# Changing a minibinder against L-threonylcarbamoyladenylate synthase

The target is L-threonylcarbamoyladenylate synthase from Bacteroidales.

Target sequence: MVDRKDIQAAVDTLRKGGVIVYPTDTVWGIGCDATDSAAVRKIFEIKRRADSKALITLLGSVSELERWIDDVPEVAFELIEASVRPVTIVYDRPHGFAPELLAEDGSAAVRVTTEEWSAALCRLFRKPIVSTSANISGAAAPACFNDISSEILDSADYVATSRRDEAPEAKPSSVIKLGHGGLIRIIRE

Starting binder sequence: MKIFDFTKEEFKKLAEKGNRLKLVLEFVFDFGNEKSFKKIKKLISEDISDEEFTKEVEEIKKEAQ

Here is the predicted structure of the unmutated complex.
Amino acid sequence: MVDRKDIQAAVDTLRKGGVIVYPTDTVWGIGCDATDSAAVRKIFEIKRRADSKALITLLGSVSELERWIDDVPEVAFELIEASVRPVTIVYDRPHGFAPELLAEDGSAAVRVTTEEWSAALCRLFRKPIVSTSANISGAAAPACFNDISSEILDSADYVATSRRDEAPEAKPSSVIKLGHGGLIRIIRE
Amino acid sequence: MKIFDFTKEEFKKLAEKGNRLKLVLEFVFDFGNEKSFKKIKKLISEDISDEEFTKEVEEIKKEAQ
């Protein structure tokens, strides 16, 4: 059961163009409204991330994919259904996303979260939410809330209060890139 | 970083049959390496039952460990 006040405070912050630190289906993330270019640029500044590497965007349900992705490939639904782990899929035809989130070829990396807190956040906000690990670029991703630096926490407009007491967990990486020309590429880091 | 490529045809065959896609994804995420993945690729195109497919994937997992 999720803390509705925590979710609402995070949503209110997102609606104002703010930056949040929040738990996800992978690691604790720092994020913002994925449709808001100014907010996305704040994320790059906070992380000291100058490169063009695509950030990951969260949605709260599979049904939301078709609102934000044109011509969702049938394979995407099958991959999400078949995987028991968090899976990030790179889609060719996103729309409505801030341009800073797109790769050079116009694609966007999207994960549908089934983790209760982050899924509830995404569903209440009703728009895609940026997710990147809550650390300065080049530092290790946090294994738990207590690993998040004060610099990151101080830069956020809201820091979620849920799930702060969870023990560190090892987390497998699962990124699936749907290749141009029909190739399906699974990348394991 | 490890990369595991499927053609559209290979993926389609996995997705047509029961739990094959799930089984192969679990293999790739937990056990995959270049040598064992080549064996998985050969298996995808074989005309075998789901029980035989599962058995063969388990054998390949053992060899990869």
């Amino acid at each position: 059961m999720v803390d509705r006040k925590d979710i609402q405070a995070a949503v209110d912050t997102l609606r104002k163009g703010g930056v949040i630190v929040y738990p996800t289906d992978t690691v604790w993330g720092i994020g913002c409204d994925a449709t808001d270019s100014a907010a996305v640029r704040k994320i790059f500044e906070i992380k000291r991330r100058a490169d063009s590497k695509a950030l990951i965007t969260l949605l709260g349900s599979v049904s939301e994919l078709e609102r934000w992705i044109d011509d969702v490939p049938e394979v995407a639904f099958e991959l999400i259904e078949a995987s028991v782990r968090p899976v990030t899929i790179v889609y060719d035809r996103p729309h409505g996303f801030a341009p800073e989130l797109l790769a050079e070829d116009g694609s966007a990396a999207v994960r549908v979260t089934t983790e209760e807190w982050s899924a509830a956040l995404c569903r209440l906000f009703r728009k895609p939410i940026v997710s990147t690990s809550a650390n300065i670029s080049g530092a290790a991703a946090p294994a738990c809330f207590n690993d998040i630096s004060s610099e990151i926490l101080d830069s956020a407009d809201y820091v979620a209060t849920s799930r702060r007491d969870e023990a560190p967990e090892a987390k497998p990486s699962s990124v699936i890139k749907l290749g141009h020309g029909g190739l399906i590429r699974i990348i394991r880091e | 970083m490890k990369i595991f490529d499927f053609t559209k045809e290979e993926f389609k065959k996995l997705a047509e049959k029961g739990n094959r896609l799930k089984l192969v994804l679990e293999f790739v995420f937990d056990f995959g390496n270049e040598k064992s993945f080549k064996k998985i690729k050969k298996l995808i195109s074989e005309d075998i039952s789901d029980e035989e497919f599962t058995k063969e994937v388990e054998e390949i997992k053992k060899e990869a460990q």

All structures and binding outcomes described here are computed predictions, not measurements.

## D5->Y/E26->D

If the binder undergoes D5->Y/E26->D, its complex with the target is predicted to form less readily. D5, on the binder's strand, lies against the target's L183 and R185 and forms a salt bridge with that arginine. Tyrosine keeps both neighbors but has no charge to pair with R185. In the binder's second helix, E26 only grazes the target's V84, and D26 grazes V84 and R85. The binder's F29 also loses a backbone hydrogen bond to the target's R188. The missing salt bridge is a plausible cause, though the changes are not separated. The starting design stays.

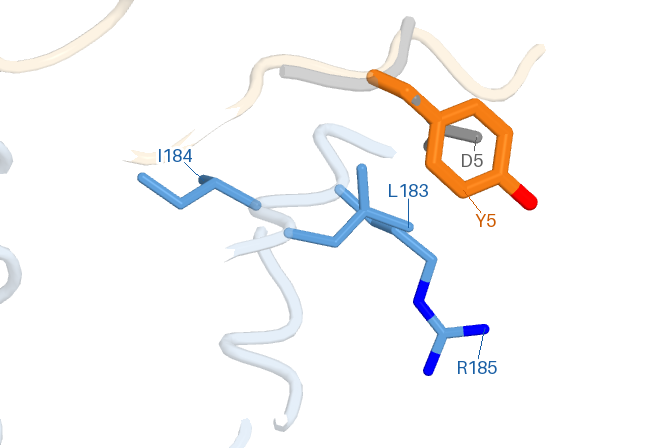
D5->Y is shown with the old side chain in gray, the new one in orange and the target's L183, I184 and R185 in blue. Here and below, any dashes link polar atoms that lie close in one sampled model; the discussion ignores those that don't recur across predictions.

## M1->Q

For M1->Q, the prediction is improved binding relative to the starting design. At the binder's N-terminus, methionine and glutamine both rest against the target's I187, so the contacts do not explain the gain. A polar side chain may simply suit the end of a chain. Q1 is carried forward.

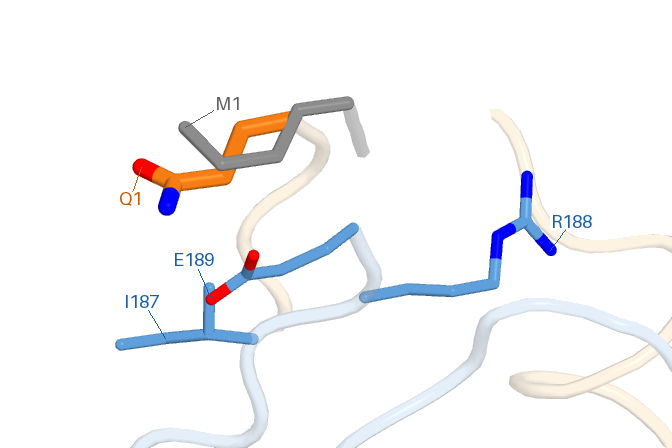
M1->Q is shown with the target's I187, R188 and E189.

## F6->L/G32->A

The F6->L/G32->A variant looks, in the prediction, like a better binder than the best design so far. On the binder's strand, L6 gives up phenylalanine's contact with the target's I186 but keeps the main-chain hydrogen bond to I184, which needs no particular side chain. In the loop after the second helix, A32 keeps glycine's backbone hydrogen bond to the target's R188, and the binder's F4 now settles against that arginine too. Alanine may steady the loop, being less flexible than glycine, but neither change can take the credit alone. Both are kept.

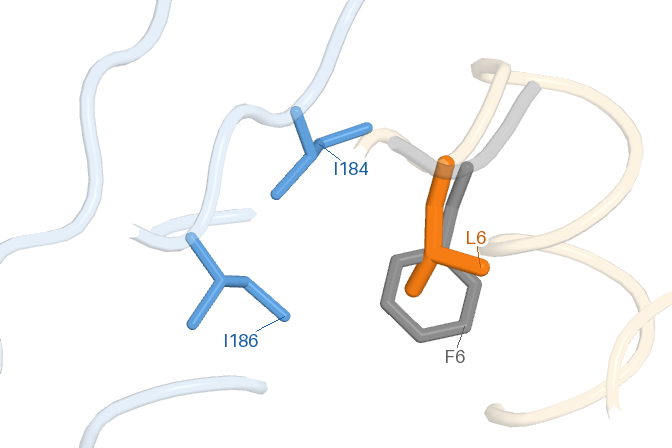
F6->L is shown beside the target's I184 and I186.

## A32->D

Following A32->D, predicted binding to the target is greatly reduced. An acid beside the target's R188 sounds attractive, yet D32 only brushes it and forms no salt bridge. The backbone hydrogen bonds to R188 from the binder's positions 32 and 28 disappear, and the binder's F4 shifts from the target's R188 to I186. Aspartate seems to unsettle the whole arrangement around the arginine. A32 stays.

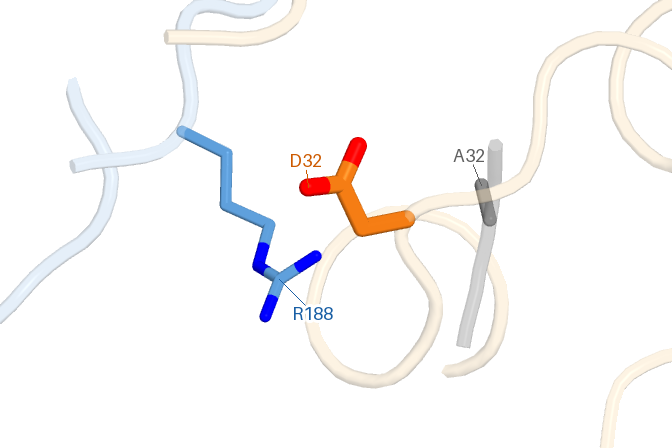
A32->D is shown near the target's R188, with the old binder laid onto the new pose.

## L21->F/A32->E

L21->F/A32->E is worth a look, because it is predicted to impair binding severely. L21, in the binder's second helix, touches E78 and A82 on the target's helix, whereas the larger phenylalanine meets L79 and A82. E32 trades the backbone hydrogen bond to the target's R188 for a salt bridge, and the binder's E26 loses touch with the target's V84. The new charge pair does not rescue the variant, and this comparison alone cannot divide the blame. Neither change is kept.

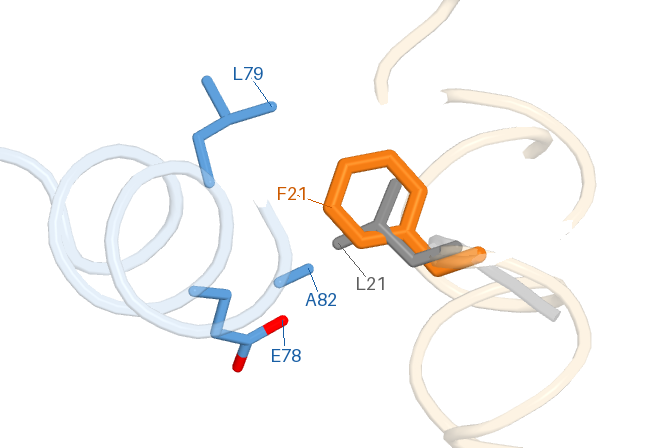
L21->F is shown with the target's E78, L79 and A82.

## K8->E

If the binder undergoes K8->E, the complex is expected to form about as readily as before. Position 8, in the binder's first helix, sits against the target's G182 with either residue. Glycine offers no charged partner, which may be why reversing the charge matters so little. The best design so far keeps K8.

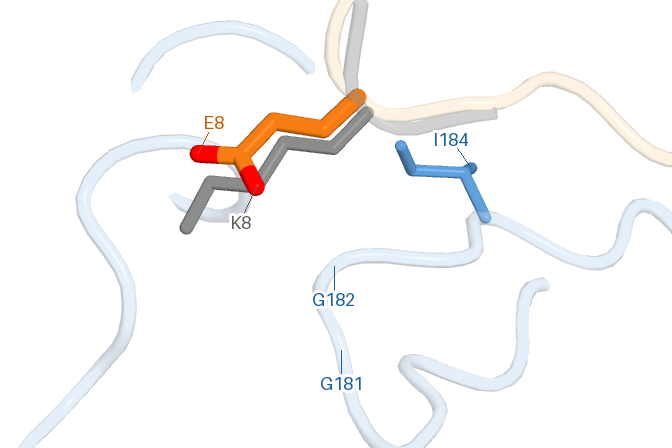
K8->E is shown beside the target's G181, G182 and I184.

## A32->E

For A32->E alone, the prediction is much weaker binding than that of the best design so far. E32 lies along the target's R188 and forms a salt bridge with it, and the binder's K2 no longer holds its positive charge close to that arginine. Both sound helpful, but the backbone hydrogen bonds to R188 from the binder's positions 32 and 28 are lost.

Every variant with an acid at position 32 loses that position's backbone bond, which suggests that a small residue preserving the loop's fit is worth more than a charge pair. A32->E is also enough to account for the earlier result with L21->F, leaving the effect of F21 unknown. A32 stays.

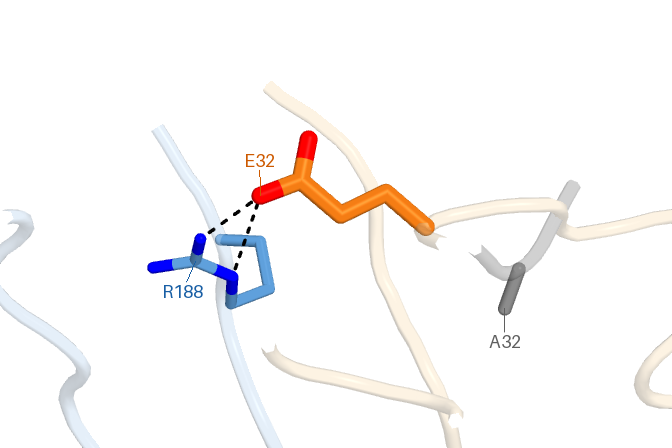
A32->E is shown with the target's R188.

## F4->G/D30->Y

As modelled, the F4->G/D30->Y variant looks like a far worse binder than the best design so far. G4 keeps the strand's main-chain hydrogen bond with the target's I186, but has no ring to lay against R188. The binder's N-terminus rearranges: Q1 leaves the target's I187 and replaces K2 as the backbone partner of R188, while K2 moves beside the like-charged R185 of the target. In the second helix, Y30 exchanges a salt bridge with the target's R85 for a hydrogen bond and contact with R85 and P172. A floppier strand and the lost charge pair could each contribute. Both changes are dropped.

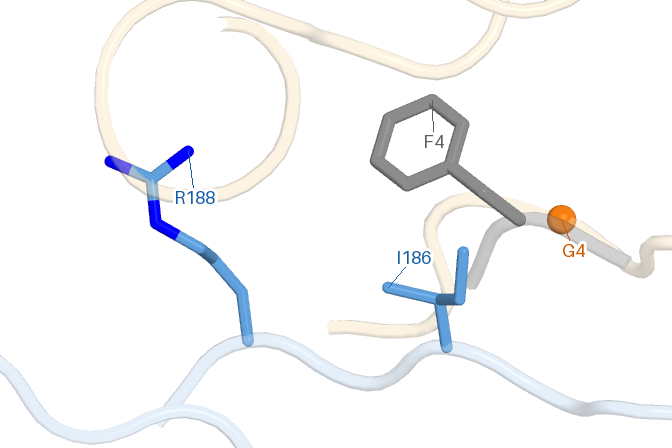
F4->G is shown with the target's I186 and R188.

## K22->E

Following K22->E, predicted binding is essentially unaltered. Either residue, projecting from the binder's second helix, leans on the target's V84. Valine probably meets the hydrocarbon stretch that both side chains share, so the charge at the tip counts for little. K22 stays.

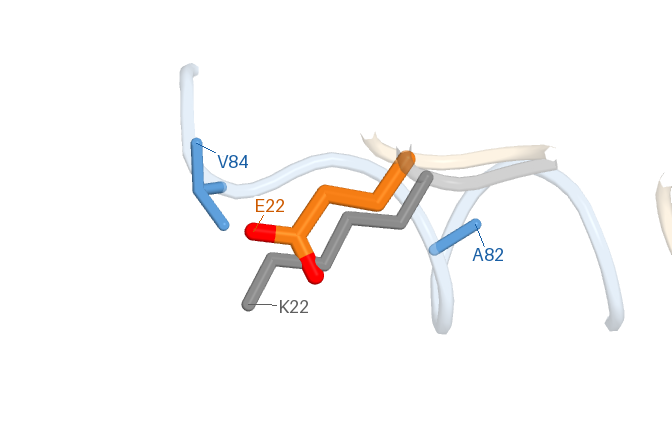
K22->E is shown near the target's A82 and V84.

## K8->V/F11->V

K8->V/F11->V deserves a look, because it improves predicted binding. Both positions lie in the binder's first helix. Where K8 touches only the target's G182, V8 also reaches the hydrophobic V75 and I184, and it recovers a main-chain hydrogen bond with G182 seen in the starting design. V11 keeps phenylalanine's contacts with the target's V75, L79 and I184 but lets go of E78, which the binder's A15 now meets. Compact side chains may let this helix sit closer to the nonpolar patch. The gain belongs to the pair, and both are carried forward.

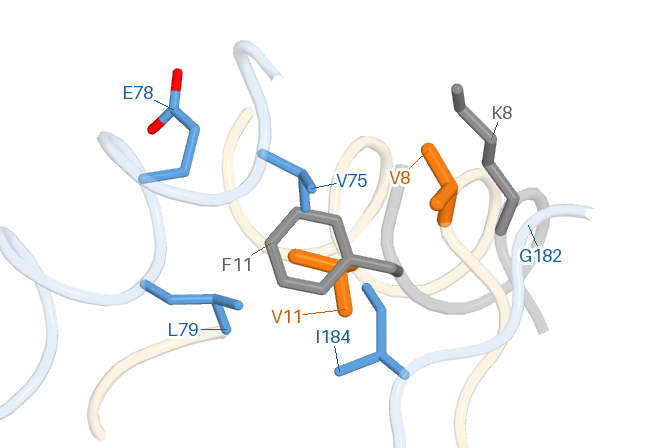
K8->V/F11->V is shown with the target's V75, E78, L79, G182 and I184.

## L21->I

If the binder undergoes L21->I, the complex is predicted to form less readily. Isoleucine keeps the contact with the target's A82 but misses E78, and the binder's V11 comes away from the target's L79. Leucine and isoleucine are the same size, so shape is the likely issue: branching nearer the backbone seems to fit less well against the target's helix. L21 stays.

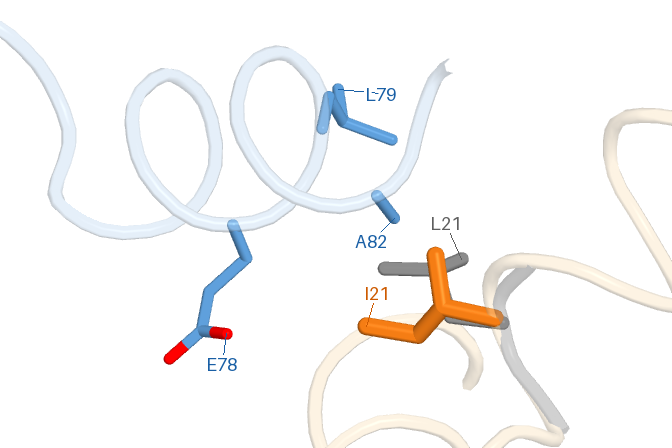
L21->I is shown beside the target's E78, L79 and A82.

## L6->P/K22->I

For L6->P/K22->I, the prediction is sharply weakened binding relative to the best design so far. P6 touches the target's I184 and I186, but the main-chain hydrogen bond with I184 is gone, as fits a residue with no amide hydrogen to donate. The binder's V8 and V28 also lose their backbone bonds to the target's G182 and R188, respectively. Position 22 switches from the target's V84 to A82. Disrupted strand pairing is the likelier cause, although I22 is not tested alone. Neither change is kept.

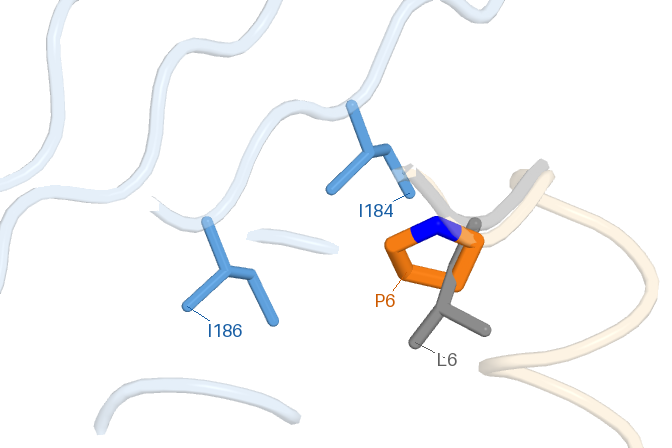
L6->P is shown with the target's I184 and I186.

## V8->E/K22->R

The V8->E/K22->R variant is computed to be neither a better nor a worse binder than the best design so far. E8 loses the target's I184 but keeps V75 and G182, including the main-chain bond. R22 adds the target's A82 to its contact with V84, and the binder's E26 gains a salt bridge with the target's R85. Losses and gains may cancel, or both positions may be tolerant. V8 and K22 remain.

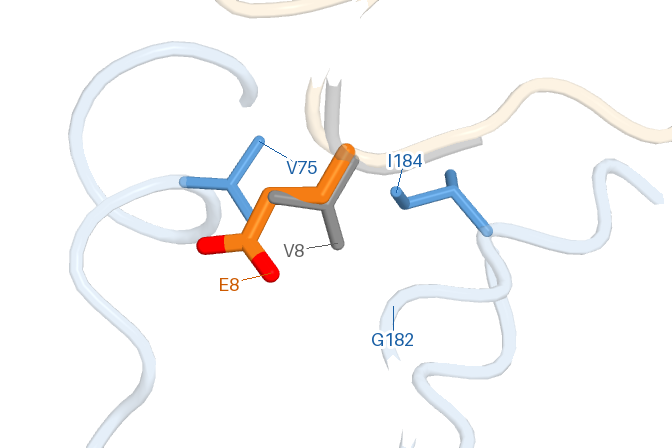
V8->E is shown near the target's V75, G182 and I184.

## I3->T

Following I3->T, modelled binding stays about the same. Both residues rest against the target's R185 from the binder's strand. Threonine shares isoleucine's branching next to the backbone, which suits a strand and may be all this position needs. I3 is retained.

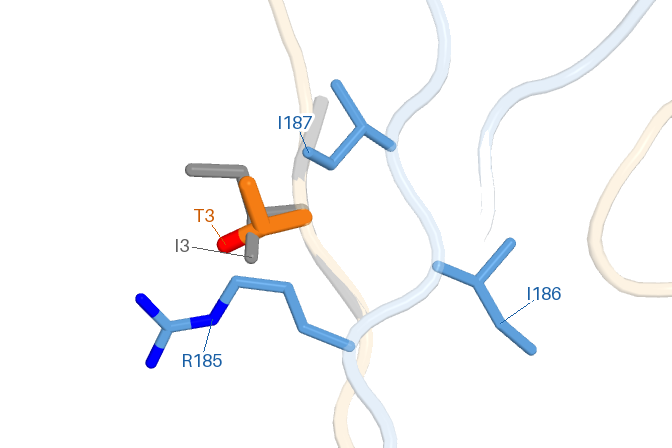
I3->T is shown with the target's R185, I186 and I187.

## K22->R

K22->R alone is worth examining, because it hardly moves predicted binding. Arginine, like lysine, lies against the target's V84. This suggests that R22 is not masking a large penalty from E8 in the earlier pair, and so that the binder's position 8 does not strictly need valine. K22 stays.

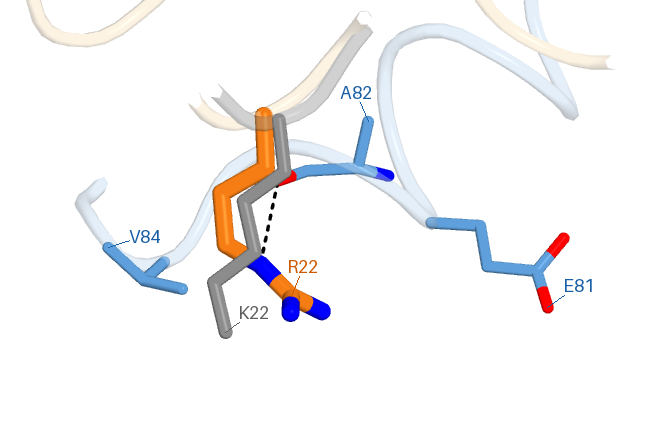
K22->R is shown beside the target's E81, A82 and V84.

## The final design and what this target wants

The best design overall carries M1->Q/F6->L/K8->V/F11->V/G32->A. It is predicted to bind far better than the starting design, and its interface is modelled with confidence.

Final binder sequence: QKIFDLTVEEVKKLAEKGNRLKLVLEFVFDFANEKSFKKIKKLISEDISDEEFTKEVEEIKKEAQ

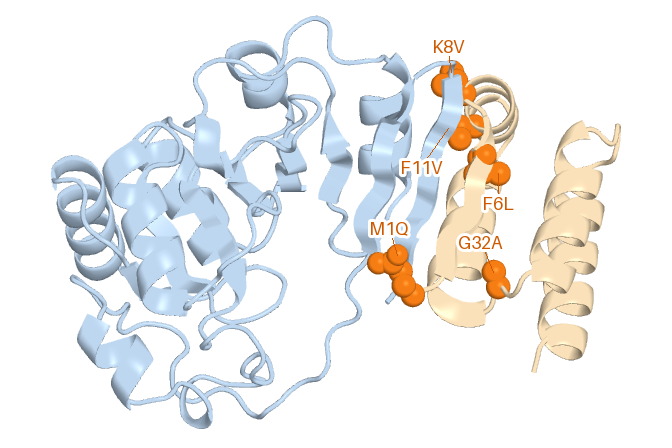
The whole final complex is shown with the target in pale blue, the binder in pale orange and the side chains that differ from the start as orange spheres.

The predictions favor a binder that pairs its backbone with the target's C-terminal strand, joining binder positions 2, 4, 6 and 8 to the target's R188, I186, I184 and G182. Strand-compatible residues such as F4 and L6 suit this stretch, while variants containing G4 or P6 fare far worse. Glutamine is favored over methionine at position 1, and in the final complex it hydrogen-bonds to the target's E189.

They also favor well-fitted nonpolar side chains along the target's helix: the binder's compact V8 and V11 together near the target's V75, and leucine over isoleucine at position 21. The binder's L25, V28 and F29 extend the nonpolar surface, though they are never varied. The binder's acidic D5 and D30 pair with the target's R185 and R85 and appear worth keeping, although each is replaced only alongside another change. Binder positions 3, 8 and 22 accept some variety.

Finally, the predictions favor a small residue such as alanine at binder position 32, where the backbone can hydrogen-bond to the target's R188. Aspartate and glutamate are best avoided there, even when a salt bridge forms.